The binder covers a mostly helical surface of a STAS/SEC14 domain-containing protein from Hymenobacter, where leucines, a tryptophan and a proline lie among small polar side chains, glutamates and an arginine.

Target sequence: MPLPAPDYLDVAYRADLDVLLARWMRRVTLEEMQQGYLYLLEQAEEHACRYWLLDARRRSNTDREGAGWMVNTFLPSLHARLEGRTYLAYLLVPAIMRDVEADAAFPPASFFTGKPFIGERFIDEREAIAWLQAAHQEPATA

Starting minibinder, 65 residues: GLEEYKGKNLSPDQKEIIRLIEELIEKGMEAYAKNLEFIFKTYPNDYSKALAMIKAAQEFALENA

Predicted starting complex, target first:
């Protein structure tokens, strides 16, 4: 049974790029964030898409509990439903980017070594898309 | 909590999900267990999806404990 589309998360599949564009439309509670990501995963399965743009510029604040759920629960569960490494390009406003990079609750790049998921942070949407396009040319561990 | 599932007839997938979550609680990993409960409760009619995700997350949690 498909999950209902939340009114706070706009998901569109760009078939020309093979990228899911997930845009958070407002601040959300922890439960709304979790529900939104589970909905996004259903969309990713439907399109067999492992390359996600996560536009959080309107979601605004850092969320340590949400980061914990992402790092310890959601991201590790993805390979059970998707075949291959999932690439997550987080699009943030500059102030949030600085706050996140200064906060040890948010993983550094080295955390992703050897994982079936990889995240990267951007303030420029074109650079985020370019990173996702470059990821298409990497073999999935083979 | 999982208290709402006590005394009910549960499918094999539901029983396995509950067992995995309770194993994490017994190991003192209550925060991970609570996060997995959300996945289980989000997919009330598709326990095979929930079970697959929960197994993957539990393996990660135990490997990094």
């Amino acid at each position: 049974m498909p999950l209902p589309a939340p009114d706070y998360l706009d998901v569109a599949y760009r078939a020309d790029l093979d990228v899911l564009l997930a845009r958070w439309m407002r601040r959300v509670t922890l439960e709304e964030m979790q529900q939104g990501y589970l909905y996004l995963l259903e969309q990713a399965e439907e399109h067999a898409c492992r390359y996600w743009l996560l536009d959080a510029r309107r979601r605004s604040n850092t969320d340590r509990e949400g980061a914990g759920w992402m790092v310890n629960t959601f991201l590790p569960s993805l390979h059970a439903r998707l075949e291959g490494r999932t690439y997550l390009a987080y699009l943030l406003v500059p102030a949030i980017m600085r706050d996140v990079e200064a906060d040890a609750a948010f993983p550094p790049a080295s955390f992703f070594t050897g994982k079936p998921f990889i995240g990267e942070r951007f303030i420029d949407e074109r650079e985020a898309i370019a990173w996702l396009q470059a990821a298409h040319q990497e073999p999935a561990t083979a | 909590g999982l208290e709402e599932y006590k005394g009910k007839n549960l499918s094999p997938d539901q029983k396995e999900i509950i067992r995995l979550i309770e194993e994490l609680i017994e190991k003192g990993m209550e925060a991970y267990a609570k996060n997995l409960e959300f996945i289980f409760k989000t997919y009330p009619n598709d326990y095979s999806k929930a079970l697959a995700m929960i197994k993957a997350a539990q393996e990660f949690a135990l490997e990094n404990a």

The binder docks mainly through its second and third helices, and each step modifies the baseline, the best design so far. Every structure here, and every gain, loss or lack of change, is estimated by computation rather than measured.

The first step puts methionine in place of Leu36, on binder helix 2, and the design ranks better. Both side chains only graze target Thr73, so the contacts don't explain the gain. Met36 joins the baseline.

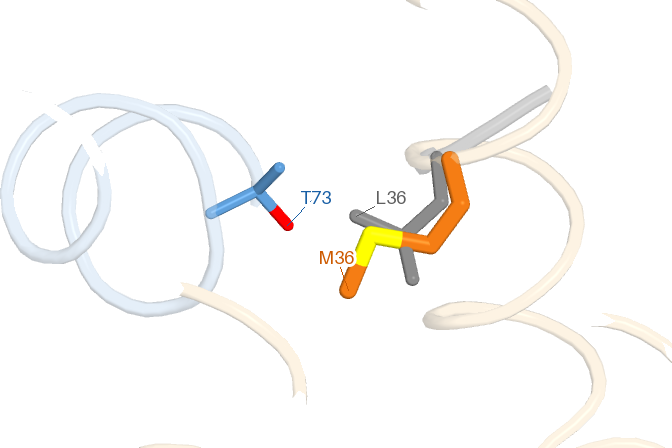
Methionine in place of Leu36 near target Thr73, with the old side chain gray, the new one orange and target residues blue. In every panel, a dashed line is a polar contact in that particular model; the text follows the consensus of the predictions, so the two can differ.

With glutamine in place of Ala31 and arginine in place of Lys49, the predicted effect is strongly positive. Gln31, on helix 2, brushes target Glu65, where alanine had no lasting contact. Arg49, on helix 3, does what lysine did, forming a salt bridge to target Glu45 while lying against the like-charged target Arg81. Binder Tyr43 loses its hydrogen bond to that arginine. Both swaps are kept, though this step alone cannot divide the credit.

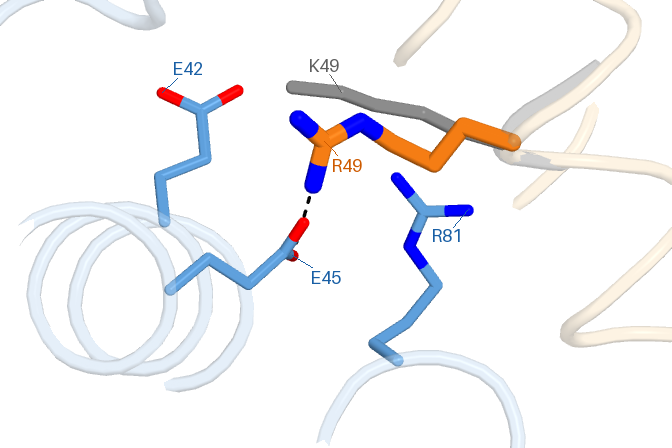
Arginine in place of Lys49, with target Glu42, Glu45 and Arg81.

Glycine in place of Ala57 and tyrosine in place of Phe60, both on helix 3, rank far worse. Ala57 rests on target Thr73, whereas glycine only skims target Asn72 and Pro76. Tyrosine keeps most of the ring's partners but loses target Phe111. Elsewhere, binder Met36 settles against target Thr73 and binder Phe38 leaves target Gln35. Glycine may loosen the helix, but either swap could be responsible, and both are dropped.

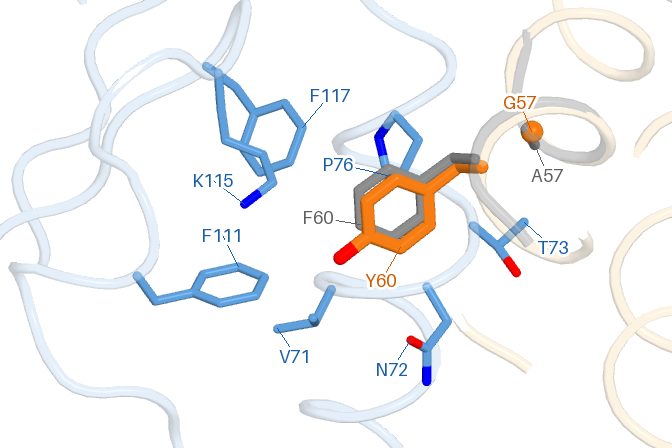
Tyrosine in place of Phe60 and glycine in place of Ala57, with target Asn72, Thr73, Pro76 and Phe111.

Putting lysine back in place of Arg49 has a negative predicted effect. Since Gln31 stays, this isolates a benefit from arginine, which is retained. The two residues have the same partners, target Glu45 and Arg81. Perhaps arginine's flat guanidinium group, with its spread-out charge, is better at pairing with a carboxylate while lying beside another arginine.

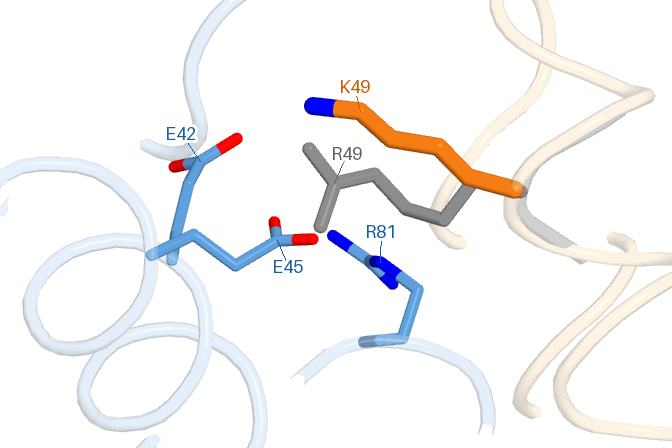
Lysine in place of Arg49, with target Glu42, Glu45 and Arg81.

Serine in place of Ala57 ranks worse. It keeps the contact with target Thr73 and even adds a hydrogen bond to the backbone of target Asn72. That bond may not repay the cost of stripping water from a hydroxyl, and serine favors helices less than alanine does. Ala57 stays.

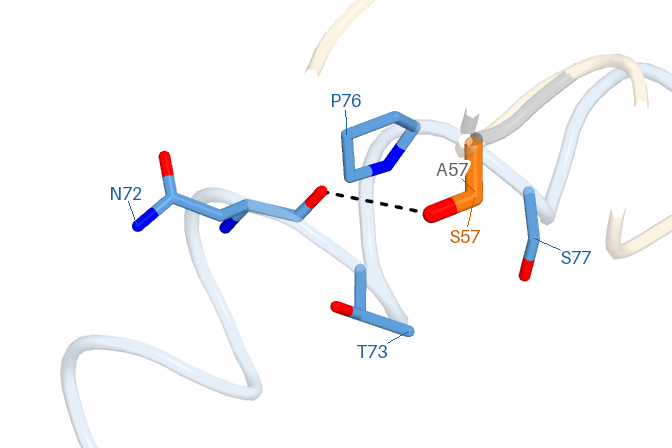
Serine in place of Ala57, beside target Asn72 and Thr73.

For valine in place of Tyr43, in the loop between binder helices 2 and 3, the predicted effect is strongly negative. The tyrosine ring lies against target Leu3 and Leu38, while valine holds no steady contact. It is probably too short to reach this hydrophobic patch, and the baseline keeps tyrosine.

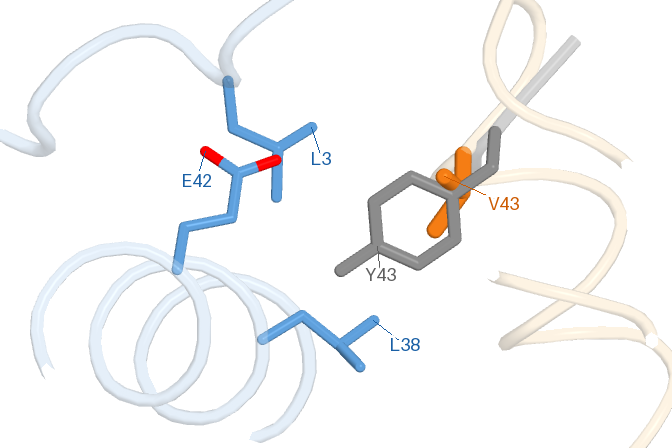
Valine in place of Tyr43, with target Leu3 and Leu38.

Isoleucine in place of Met53, on helix 3, ranks better. Methionine touches target Leu41, Ser77 and Arg81, and isoleucine keeps only Arg81. Around it, binder Arg49 stops pressing on target Arg81 and adds a salt bridge to target Glu42, binder Ala56 comes to rest on target Ser77, and binder Tyr43 loses target Leu38. The shorter side chain may let its neighbors seat more favorably. Ile53 is carried forward.

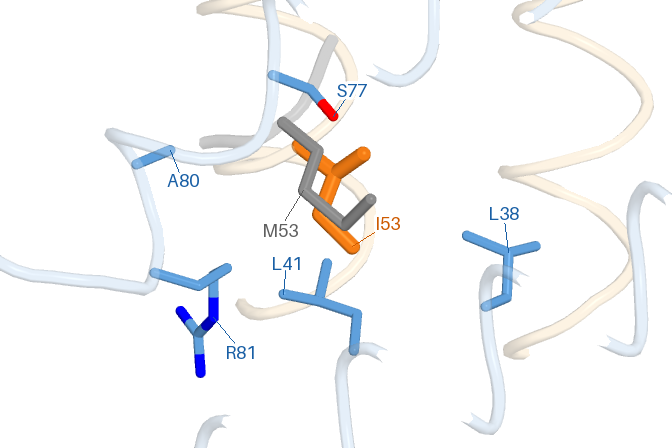
Isoleucine in place of Met53, with target Leu41, Ser77 and Arg81.

The design with isoleucine in place of Arg49 and tryptophan in place of Ala52 ranks far worse and is discarded. It cannot be placed reliably on the target, so only the old contacts offer clues. Isoleucine cannot form arginine's salt bridges, and tryptophan may crowd the spot where helix 3 grazes target Ala80 and Arg81.

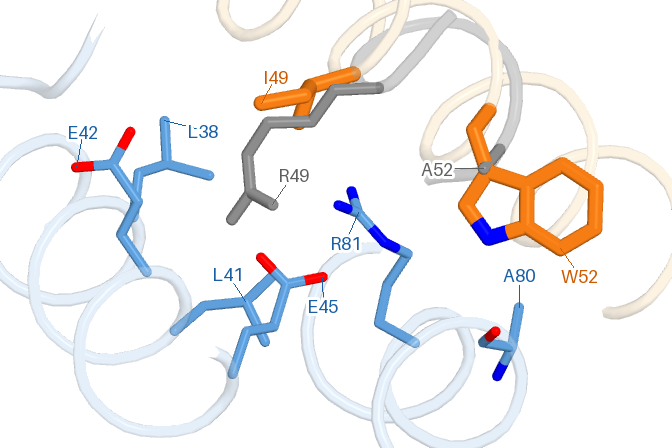
Isoleucine in place of Arg49 and tryptophan in place of Ala52, with target Glu42, Glu45, Ala80 and Arg81.

Next come glutamine in place of Ile39 and isoleucine in place of Ala56, with a strongly negative predicted effect. No trustworthy docking emerges. In the baseline, Ile39 on helix 2 lightly touches target Leu38 and Thr73, and Ala56 sits against target Ser77. Added polarity at the first site or added bulk at the second could be the trouble, and neither swap is kept.

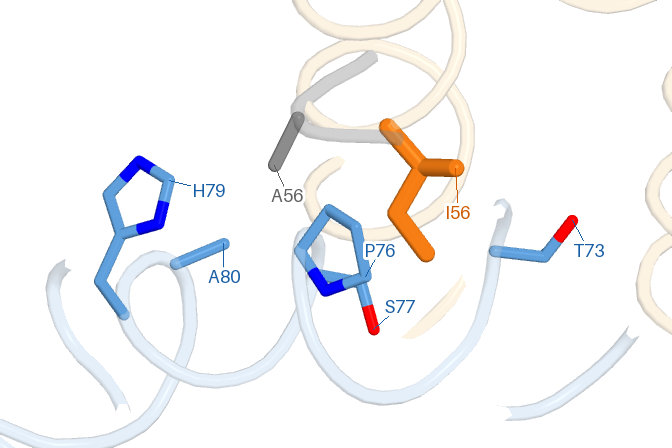
Isoleucine in place of Ala56, laid onto the baseline's pose, near target Pro76, Ser77 and Ala80.

Tyrosine in place of Asn45, in the binder's loop, ranks far worse. Asparagine has no stable target partner, while tyrosine reaches target Met1, and binder Tyr43 regains target Leu38. These added contacts leave the loss unexplained. Asn45 remains.

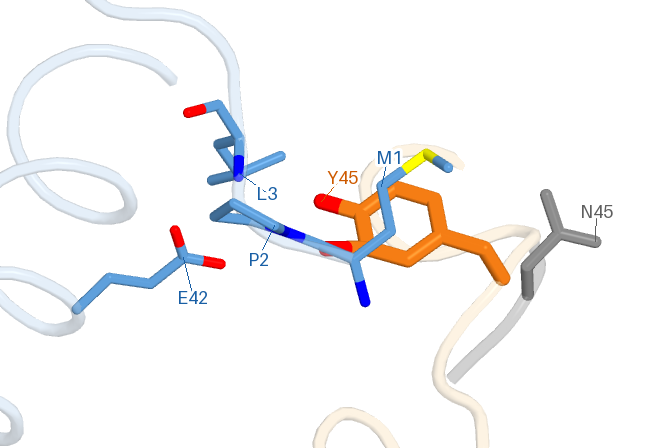
Tyrosine in place of Asn45, near target Met1, Pro2 and Leu3.

With glutamate in place of Arg49, the predicted effect is strongly negative, and the swap is rejected. The binder's placement becomes uncertain. A negative charge where arginine paired with target Glu42 and Glu45 would presumably be repelled by both, outweighing any attraction to target Arg81.

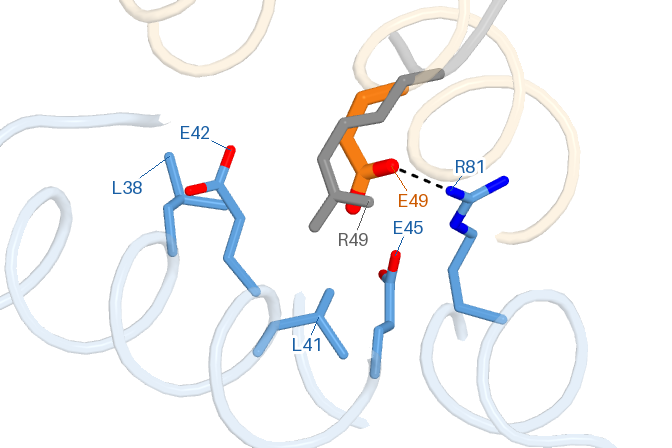
Glutamate in place of Arg49, with target Glu42, Glu45 and Arg81.

Asparagine in place of Arg49 ranks far worse, leaving the baseline unchanged. Again there is no dependable model of the complex. A short, neutral amide is probably a poor substitute for a long cation reaching both target glutamates.

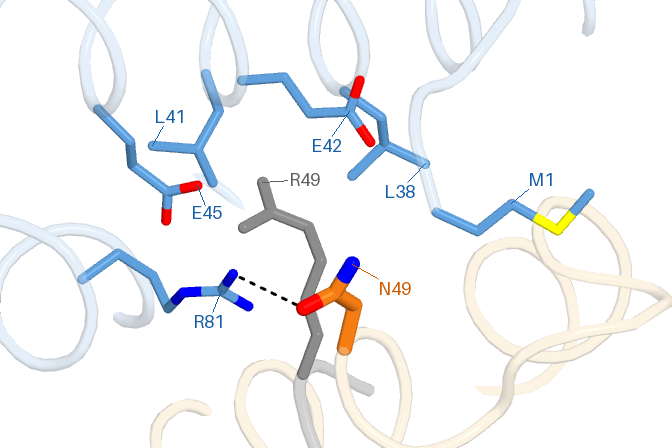
Asparagine in place of Arg49, with target Glu42, Glu45 and Arg81.

Histidine in place of Arg49 has a strongly negative predicted effect and is not kept. It lies against target Arg81 and hydrogen bonds to it, but the salt bridges to target Glu42 and Glu45 are gone. The new bond appears to be worth less than those charge pairs.

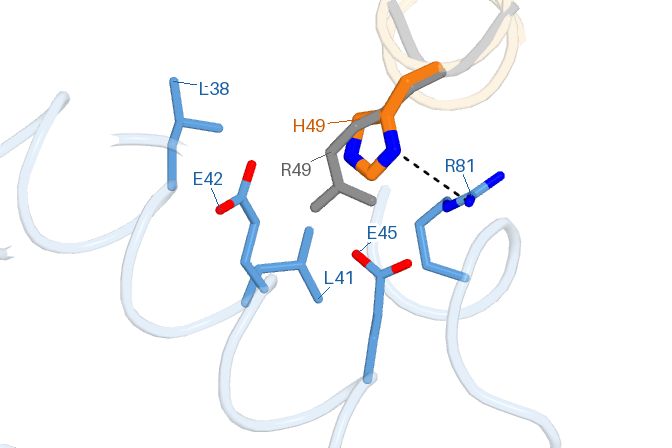
Histidine in place of Arg49, with target Glu42, Glu45 and Arg81.

Combining valine in place of Ala52 with isoleucine in place of Ala57 gives a design that ranks far worse. Val52 makes firmer contact with target Ala80, and Ile57 stays on target Thr73. Binder Ile39 closes on target Leu38, but binder Ala56 comes off target Ser77. One or both branched side chains may prop helix 3 away from its close fit. Both alanines stay.

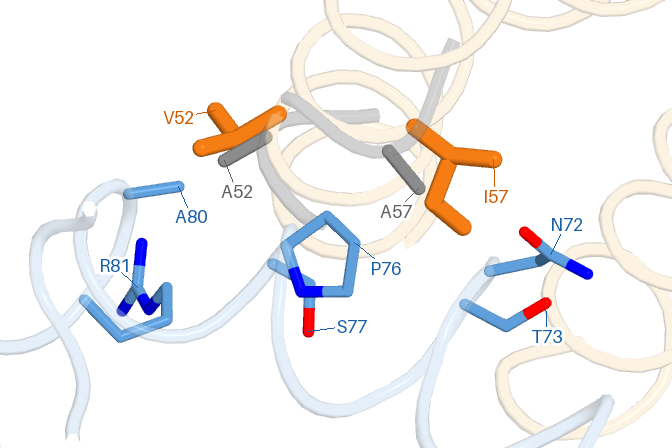
Isoleucine in place of Ala57 and valine in place of Ala52, with target Thr73, Ser77 and Ala80.

For methionine in place of Arg49 plus aspartate in place of Ala56, the predicted effect is strongly negative. The binder finds no convincing position. Methionine has length but no charge for the target glutamates, and aspartate may bury a charge against target Ser77. The two effects cannot be separated, and the pair is dropped.

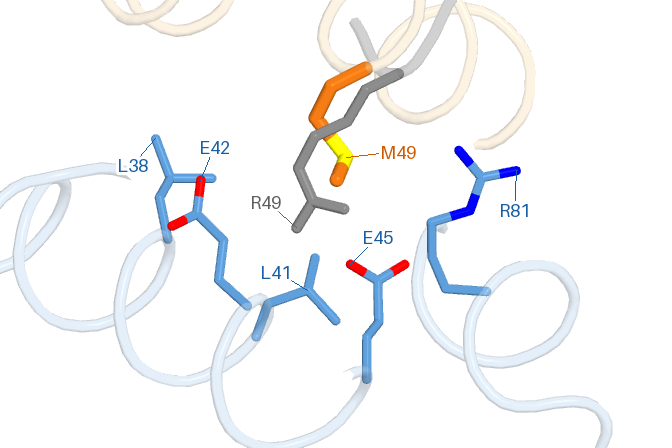
Methionine in place of Arg49, with target Glu42, Glu45 and Arg81.

Glutamate in place of Tyr32, together with lysine in place of Arg49, ranks far worse. Tyr32, on helix 2, leans on target Asn72, a contact that glutamate gives up. Lysine keeps both salt bridges and touches target Arg81. Losing the ring plausibly matters, but lysine alone ranked worse on an earlier baseline, so the blame may be shared. Neither swap survives.

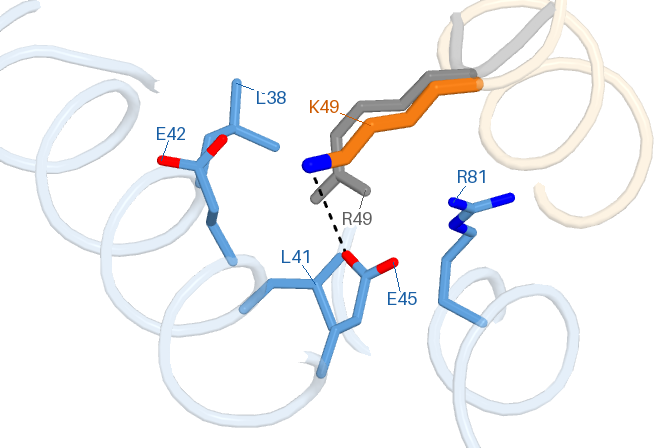
Lysine in place of Arg49, among target Leu41, Glu42, Glu45 and Arg81.

With glutamine in place of Met36 and leucine in place of Arg49, the design ranks far worse and is set aside. Its docking is too uncertain to read. In the baseline, Met36 now rests against target Thr73, where an amide may fit less well, and leucine cannot pair with the target glutamates.

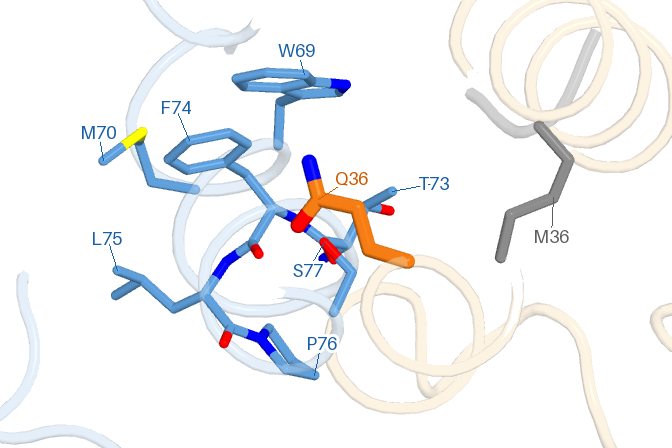
Glutamine in place of Met36, laid onto the baseline's pose, near target Trp69 and Thr73.

The best design overall carries Gln31, Met36, Arg49 and Ile53, and it ranks far better than the start, with a confidently predicted interface.

Final sequence: GLEEYKGKNLSPDQKEIIRLIEELIEKGMEQYAKNMEFIFKTYPNDYSRALAIIKAAQEFALENA

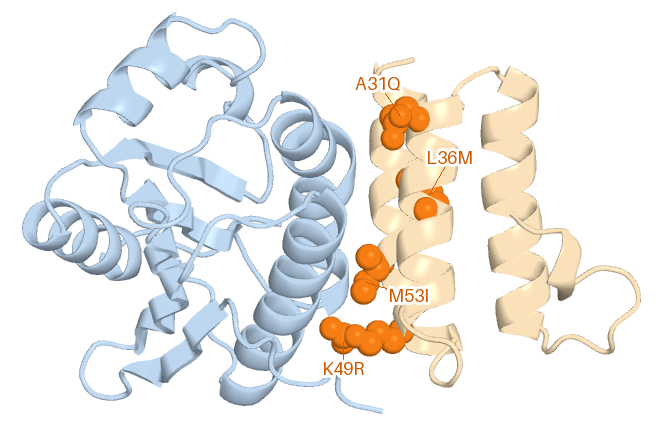
The final complex, with the target pale blue, the binder pale orange and side chains that differ from the start as orange spheres.

The predictions favor arginine at binder position 49, bridging target Glu42 and Glu45. Lysine ranks worse there, and the neutral or acidic residues tried alone rank far worse. Along the same helix, they favor isoleucine over methionine at 53, against target Arg81, and appear to prefer alanines at 56 and 57, against target Ser77 and Thr73, although only 57 is tested alone. In the binder's loop, they favor the aromatic reach of Tyr43 toward target Leu3, and on helix 2, methionine over leucine at 36, beside target Thr73.

The rest of the modelled interface comes from binder Tyr32 and Phe60 around target Asn72 and Pro76, binder Asn35 on target Trp69 and Thr73, and binder Phe38 and Thr42 around target Leu38. None of these is swapped alone, so their requirements are less certain. The predictions argue against shortening Tyr43 or putting tyrosine at binder position 45 and, more tentatively, against adding bulk or polarity at the alanines of helix 3 that face the target, even when doing so creates a new contact.